# Reshaping a nanobody against an archaeal deaminase

The starting design was a nanobody of 115 residues, modelled against a helix and the neighbouring strands of its target, an archaeal CMP/dCMP-type deaminase domain-containing protein. Every structure and change in binding described here was predicted by computation, and none was observed in an experiment.

Target sequence: MMAARRPSMDEYFLELARVVGLRSTCLRRKFGAVIVKDGVVLSSGYNGAARKVKDCLEVGLCLKDAVGAPHGEGYDVCPAVHAEANAIVNAARSGVSILGGTMYLYGQDAQGRVVEGKPCTFCRRLLINSGIEKIVFKREDGSLGYYDVKEWVRDESLDHQRKIQQYTGKG

Starting nanobody: QVQLVESGGGLVQAGGSLRLSCAASGFTGEIDVMAWYRQAPGKEREWVAAISSYNDDTKYADSVKGRFTISRDNAKNTVYLQMNSLKPEDTAVYYCYVLSFISYWGQGTQVTVSA

In silico complex, binder last:
Amino acid sequence: MMAARRPSMDEYFLELARVVGLRSTCLRRKFGAVIVKDGVVLSSGYNGAARKVKDCLEVGLCLKDAVGAPHGEGYDVCPAVHAEANAIVNAARSGVSILGGTMYLYGQDAQGRVVEGKPCTFCRRLLINSGIEKIVFKREDGSLGYYDVKEWVRDESLDHQRKIQQYTGKG
Amino acid sequence: QVQLVESGGGLVQAGGSLRLSCAASGFTGEIDVMAWYRQAPGKEREWVAAISSYNDDTKYADSVKGRFTISRDNAKNTVYLQMNSLKPEDTAVYYCYVLSFISYWGQGTQVTVSA
């Protein structure tokens, strides 16, 4: 027996992010992102090669797999742009402000199973500067997770200070 | 130039049916989602139904599930909402919606369901 219930707005926007991500050309993982404010989607993006650059589907090979890069590494050998960055850039291309928005981020593997996408260091910095305030994502167990971007500002500062100490011998 | 042209709204008695249409034109990029939203006077806009342009997967708000059917004509970039077993609480302005990198909205078409 199944009980019918209304999807929350977060569940709805995550579903939109999933659908956007289905167009991803990455052979490893598909990510989709939508940016929302006041109940309205402002922009969207998925991970893939920069516009008009030949993608992994067209080549038939993932270079990161070929060189043995672990997930979340080898960004400099792969032409793909992350879903978060593309959503921000698509807003910029269209003249749409995303200040104060919430990003919904959905990741899935080649078998369609949820992959919990934590934005990489570079995307975190873009999100801070973009004025996005919150990230909502789907966990592998199907529950919703949240990041508060203000926490990343603090974390970035602490990480910077720690690296200075490590390089100056105070670690 | 992007245009969303809605049609099919009107006055109908409870238990009746209406079919809304929305023709989308002027899109130079991919369309990812087509959907319908509605807004009753004094209430917030709520989504009603959505269809993925990628694989035609559909989703419905619980309040309309089993009564409304969303569909599309891929060749014409047209999305439809078949509304059956209409109730007075379905009275609202219905908005066509398209997601193509950003959101696009139609002007809305009035649906009025009389008791």
């Amino acid at each position: 027996m199944m009980a019918a219930r209304r999807p929350s707005m977060d569940e709805y926007f995550l579903e939109l992010a999933r659908v956007v991500g289905l167009r991803s050309t990455c052979l490893r993982r598909k990510f989709g992102a939508v940016i929302v404010k006041d109940g309205v989607v402002l922009s969207s993006g998925y991970n893939g090669a920069a516009r008009k650059v030949k993608d992994c589907l067209e080549v038939g090979l993932c270079l990161k797999d070929a060189v043995g890069a672990p997930h979340g590494e080898g960004y400099d050998v792969c032409p793909a742009v992350h879903a978060e960055a593309n959503a921000i850039v698509n807003a910029a291309r269209s003249g749409v402000s995303i200040l104060g928005g919430t990003m919904y981020l959905y990741g899935q593997d080649a078998q369609g199973r949820v992959v919990e996408g934590k934005p990489c260091t570079f995307c975190r910095r873009l999100l801070i500067n973009s004025g996005i305030e919150k990230i909502v994502f789907k966990r592998e167990d199907g529950s919703l997770g949240y990041y508060d971007v203000k926490e990343w500002v603090r974390d970035e500062s602490l990480d910077h200070q720690r690296k200075i100490q490590q390089y100056t011998g105070k670690g | 130039q992007v245009q969303l042209v809605e049609s099919g709204g009107g006055l109908v008695q409870a238990g009746g049916s209406l079919r809304l249409s929305c023709a989308a034109s002027g899109f130079t990029g991919e369309i990812d989602v087509m959907a319908w939203y509605r807004q009753a006077p004094g209430k917030e806009r709520e989504w009603v139904a959505a269809i993925s342009s990628y694989n035609d997967d559909t989703k419905y708000a619980d309040s309309v599930k089993g009564r409304f059917t969303i569909s599309r004509d891929n060749a014409k970039n047209t999305v439809y909402l078949q509304m059956n077993s209409l109730k007075p609480e379905d009275t609202a302005v219905y908005y066509c919606y398209v997601l193509s990198f950003i959101s696009y909205w139609g002007q809305g078409t009035q649906v009025t369901v009389s008791a």

Numbering runs sequentially along each chain, without an antibody scheme.

On the helix, the binder's CDR1 residues Glu30 and Asp32 formed salt bridges with target Arg23, while Val33 lay against target Leu16 and Val19. CDR2 covered the same helix from Glu15 to Arg23, and framework residues Tyr37 and Trp47 met target Tyr12. CDR3 ran beside a target strand, hydrogen bonding to Val41 and Ser44. Each round made one substitution in the parent sequence, meaning the best binder design so far.

## 1. Ser103→Tyr

For the Ser103→Tyr variant, the predicted strength of binding shrank. This CDR3 serine had hydrogen bonded to the backbone of target Val41. With tyrosine, the nanobody could not be placed reliably, so we can only infer that the ring was too bulky to stand in for a short hydroxyl side chain.

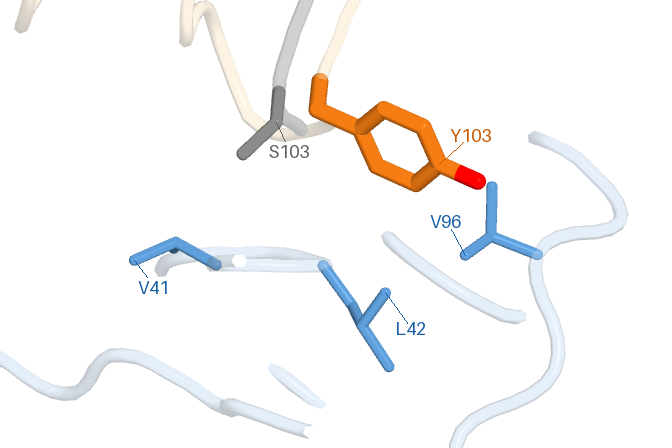
Ser103→Tyr, with the old side chain in gray, the new one in orange, and target Val41, Leu42 and Val96 in blue. Dashes in these pictures mark polar contacts in a single prediction; a bond that most other predictions lack is treated as absent in the text.

## 2. Ser52→Val

When Ser52→Val was introduced, the computed verdict for binding was impairment. The CDR2 serine had rested against target Val19, and the variant gave no trustworthy arrangement of the complex. Valine might seem a natural partner for valine, but perhaps there was no room for its branch.

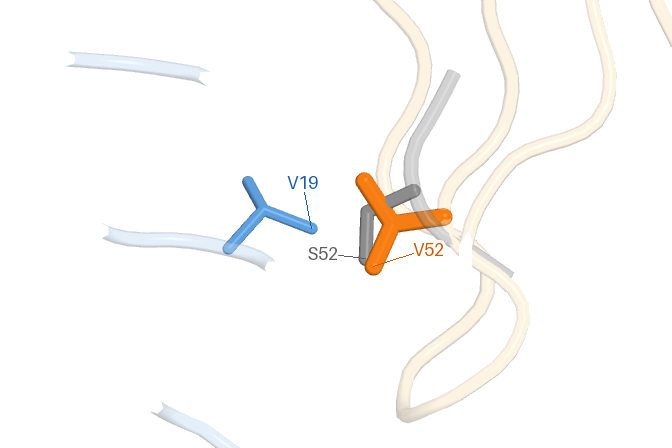
Ser52→Val beside target Val19.

## 3. Tyr54→Leu

Compared with the parent sequence, Tyr54→Leu was predicted to bind about equally well. Leucine kept this CDR2 position's contacts with target Leu22 and Arg23, although binder Asp32 lost touch with target Val20. The aromatic ring appeared dispensable, but the substitution was not kept.

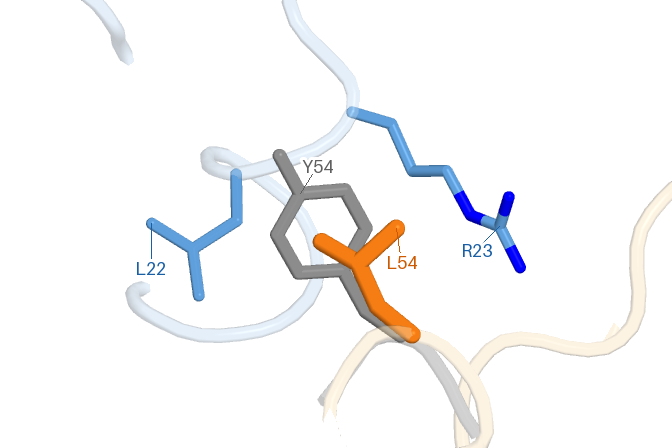
Tyr54→Leu with target Leu22 and Arg23.

## 4. Tyr54→Ile

With Tyr54→Ile, predicted binding grew stronger, and the variant became the parent sequence. Isoleucine held on to target Leu22 and Arg23 and also reached Val19, while binder Asp32 again left target Val20. Its shape, branched close to the backbone, may have suited this largely hydrophobic patch of helix.

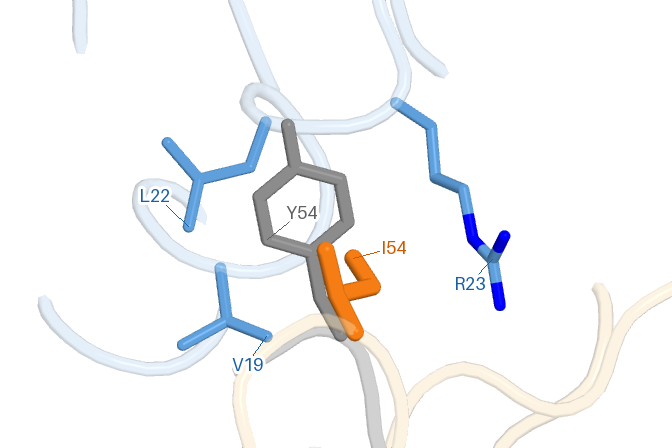
Tyr54→Ile among target Val19, Leu22 and Arg23.

## 5. Phe101→Val

Once Phe101→Val was introduced, the verdict was a large improvement in predicted binding, and it was carried forward. Both residues hydrogen bonded through their backbone to target Ser44 and leaned on target Asn90.

The changes lay elsewhere. Binder Leu99 gained contact with target Val41, and binder Asp57 came near the like charge of target Glu15. Binder Ile102 left target Leu42 and Ser43, and binder Glu30 lost a hydrogen bond to target Tyr46. These shifts did not clearly explain the gain, though a smaller side chain may have let CDR3 settle more comfortably.

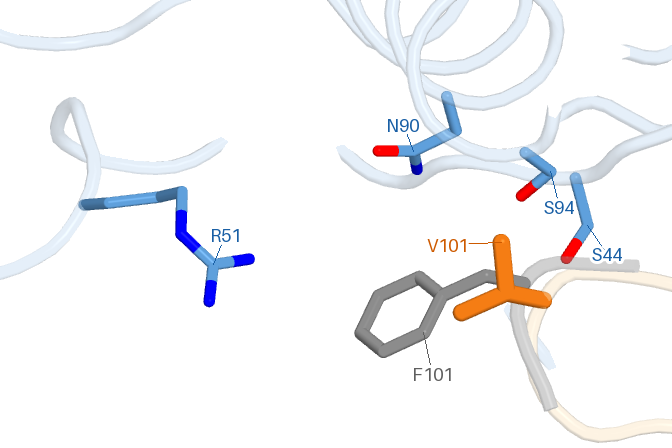
Phe101→Val with target Ser44, Arg51, Asn90 and Ser94.

## 6. Ile31→Phe

Against the parent sequence, Ile31→Phe came out worse in modelled binding. This CDR1 position kept its backbone hydrogen bond to target Arg23, and binder Asp32 regained target Val20. The contacts left the decline unexplained.

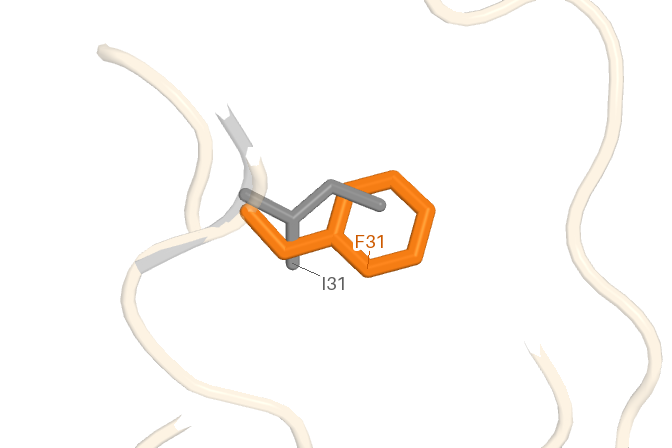
Ile31→Phe, with no target residue near enough to be drawn.

## 7. Lys59→Ser

For Lys59→Ser, the expected strength of binding fell. The CDR2 lysine had lain against target Glu15, whereas serine made no lasting contact. Binder Asp57 was no longer close to that glutamate, but any relief was apparently outweighed by losing a long, positive side chain beside an acidic one.

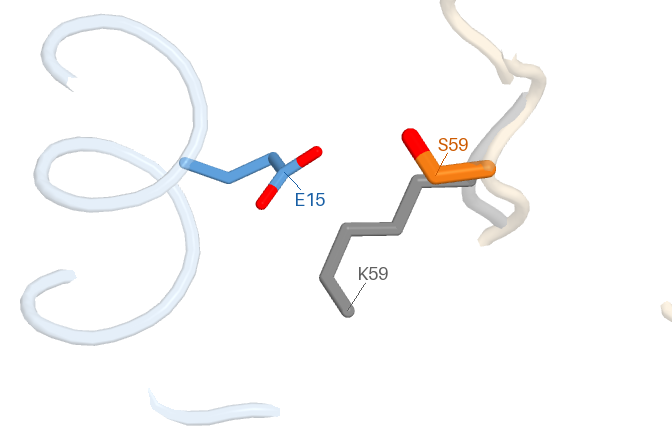
Lys59→Ser near target Glu15.

## 8. Ile54→Leu

When Ile54→Leu went in, the prediction was impaired binding. Both isomers touched target Val19, Leu22 and Arg23, so reaching Val19 could not by itself explain isoleucine's advantage. The finer fit of the branch probably mattered.

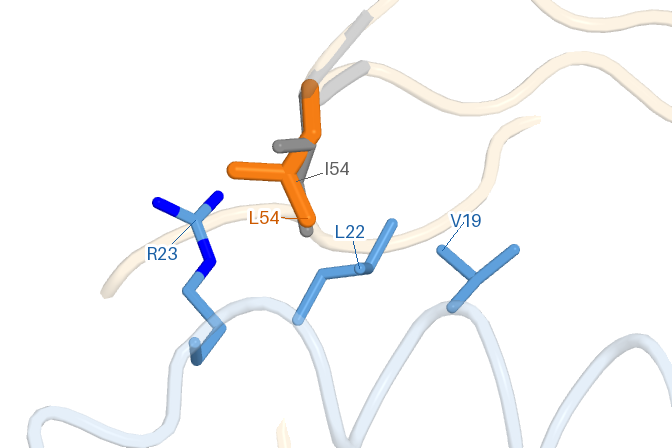
Ile54→Leu against target Val19, Leu22 and Arg23.

## 9. Ser52→Thr

Set beside the parent sequence, Ser52→Thr was predicted to bind far worse. Threonine still met target Val19, but binder Ile54 lost that residue, and binder Asp57 lost its salt bridge to target Arg18. New CDR3 contacts with target Leu42 and the Val41 backbone did not compensate. As with valine, an added branch seemed to crowd CDR2, even with the hydroxyl preserved.

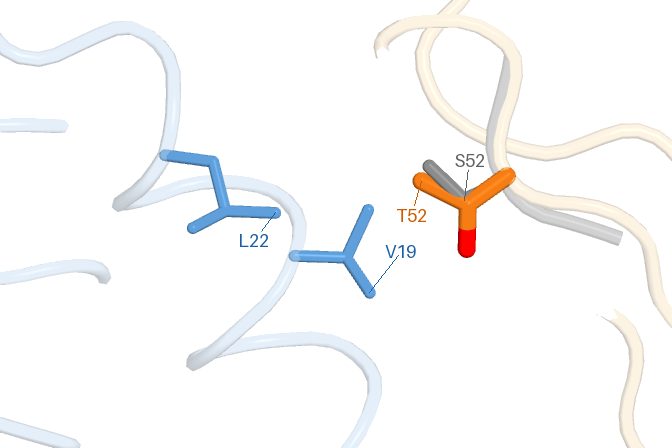
Ser52→Thr with target Val19 and Leu22.

## 10. Val101→Glu

In the Val101→Glu variant, computed binding weakened. Glutamate preserved the contacts with target Ser44 and Asn90 and even added a salt bridge to Arg51. Meanwhile binder Leu99 traded target Val41 for Ser44, and binder Ile102 returned to target Ser43, partly recalling the arrangement with phenylalanine. That shift, or the cost of partly burying a charge, may have outweighed the new bridge.

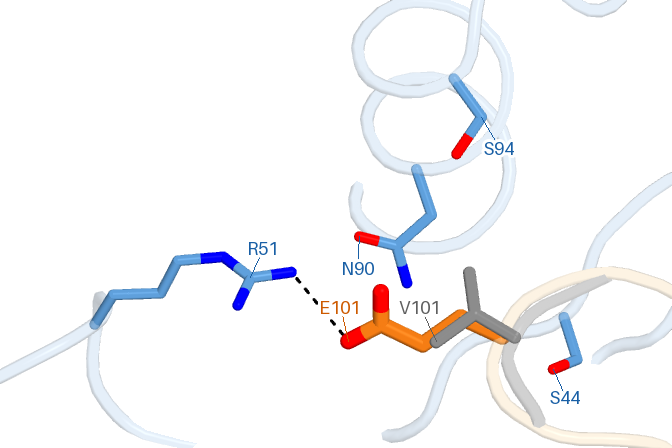
Val101→Glu among target Ser44, Arg51, Asn90 and Ser94.

## 11. Leu99→Met

With Leu99→Met in place, the verdict for predicted binding was severe impairment. This CDR3 leucine had rested on target Val41, and methionine reached both Val41 and Val34. The extra contact did not account for the result, but a flexible, unbranched chain may have fitted the hydrophobic strand surface less well.

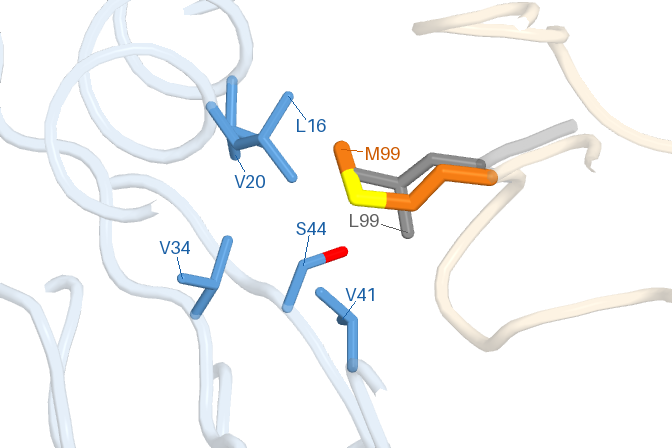
Leu99→Met with target Leu16, Val20, Val34, Val41 and Ser44.

## 12. Leu99→Gly

Relative to the parent sequence, Leu99→Gly was far worse in expected binding. Glycine removed the side chain that had met target Val41, and no dependable binding geometry emerged. An empty space and a looser loop were both plausible causes.

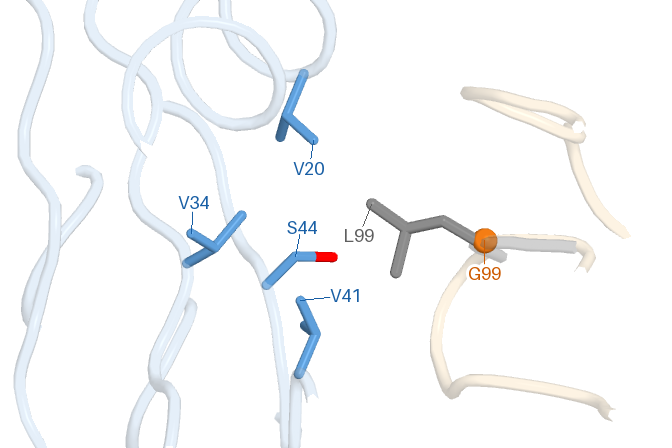
Leu99→Gly, laid onto the parent sequence's pose, with target Val20, Val34, Val41 and Ser44.

## 13. Ala35→Asp

For the Ala35→Asp variant, modelled binding strength dropped sharply. This CDR1 alanine had only grazed target Tyr12, yet with aspartate the nanobody's placement became uncertain. A larger, charged group was probably hard to accommodate beside that mostly nonpolar surface.

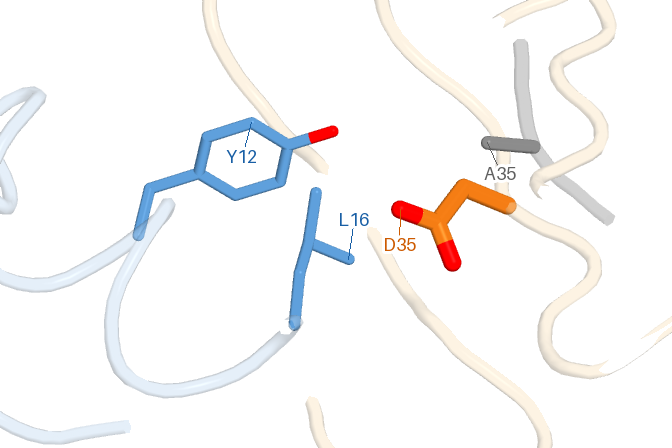
Ala35→Asp near target Tyr12 and Leu16.

## 14. Asn55→Asp

When Asn55→Asp was introduced, the computed verdict for binding was improvement, and the substitution joined the parent sequence. The CDR2 asparagine had just brushed target Leu22. Aspartate settled against it and formed a salt bridge with target Arg18, which binder Asp57 also engaged. The likely benefit was a complementary charge with almost no change in size.

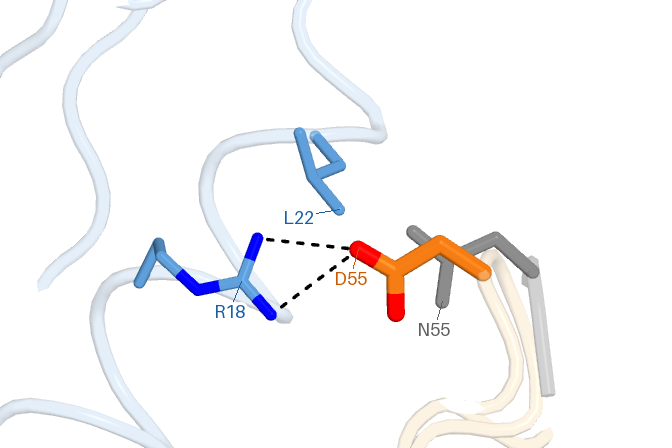
Asn55→Asp with target Arg18 and Leu22.

## 15. Glu30→Asp

Weighed against the parent sequence, Glu30→Asp was roughly equivalent in predicted binding, so glutamate stayed. Either acid lay against target Arg23 and formed a salt bridge with it, suggesting that this CDR1 position tolerated a shorter reach.

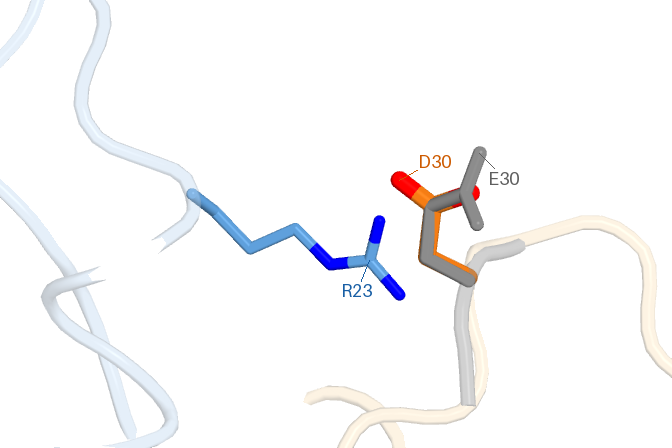
Glu30→Asp beside target Arg23.

## 16. Ser52→Phe

With Ser52→Phe, the predicted strength of binding shrank greatly. Where serine had touched only target Val19, the ring also reached Glu15 and Leu16. However, binder Val33 and Ile54 both lost target Val19, and Ile54 lost target Arg23 too. Phenylalanine seemed to win its contacts by displacing its neighbours.

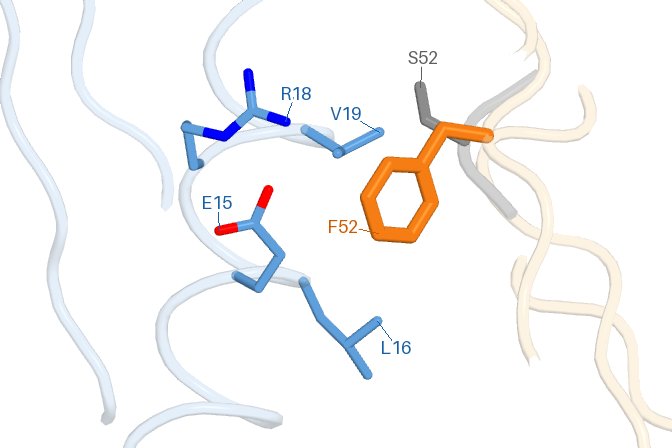
Ser52→Phe among target Glu15, Leu16, Arg18 and Val19.

## What this target wants from a binder

The best design carried Tyr54→Ile, Phe101→Val and Asn55→Asp. It was predicted to bind far better than the start, with a confidently modelled interface.

Final nanobody: QVQLVESGGGLVQAGGSLRLSCAASGFTGEIDVMAWYRQAPGKEREWVAAISSIDDDTKYADSVKGRFTISRDNAKNTVYLQMNSLKPEDTAVYYCYVLSVISYWGQGTQVTVSA

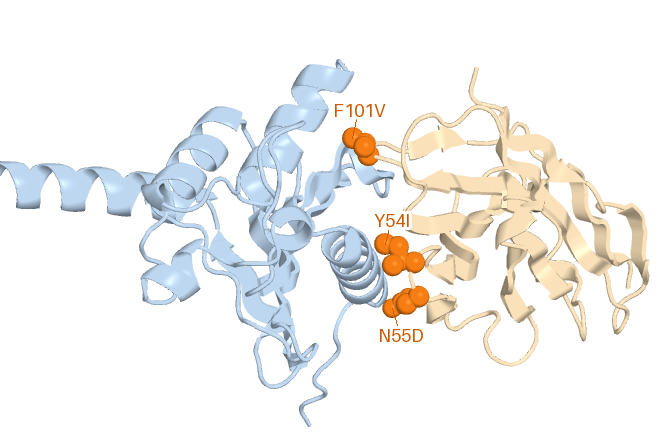
The whole final complex, with the target in pale blue, the binder in pale orange, and side chains that differ from the start as orange spheres.

Along the target helix, the predictions favored close hydrophobic packing bordered by complementary charges. Binder Val33 and Ile54 covered the patch formed by target Leu16, Val19 and Leu22, with isoleucine preferred at 54, while binder Tyr37 and Trp47 held target Tyr12. Binder acids at 30 and 32 paired with target Arg23, those at 55 and 57 paired with target Arg18, and binder Lys59 lay beside target Glu15.

Along the strands, they favored leucine at binder position 99 against target Val41, and a compact valine at 101, whose backbone bonded to target Ser44. Binder Ser103 supplied a hydrogen bond to the strand's backbone.

They disfavored branching or bulk at binder position 52, the aromatic replacements at 31 and 103, acids at 35 and 101, serine at 59, and methionine or glycine at 99. Extra contacts were no guarantee of stronger predicted binding, which seemed to depend more on how well a side chain fitted among its neighbours.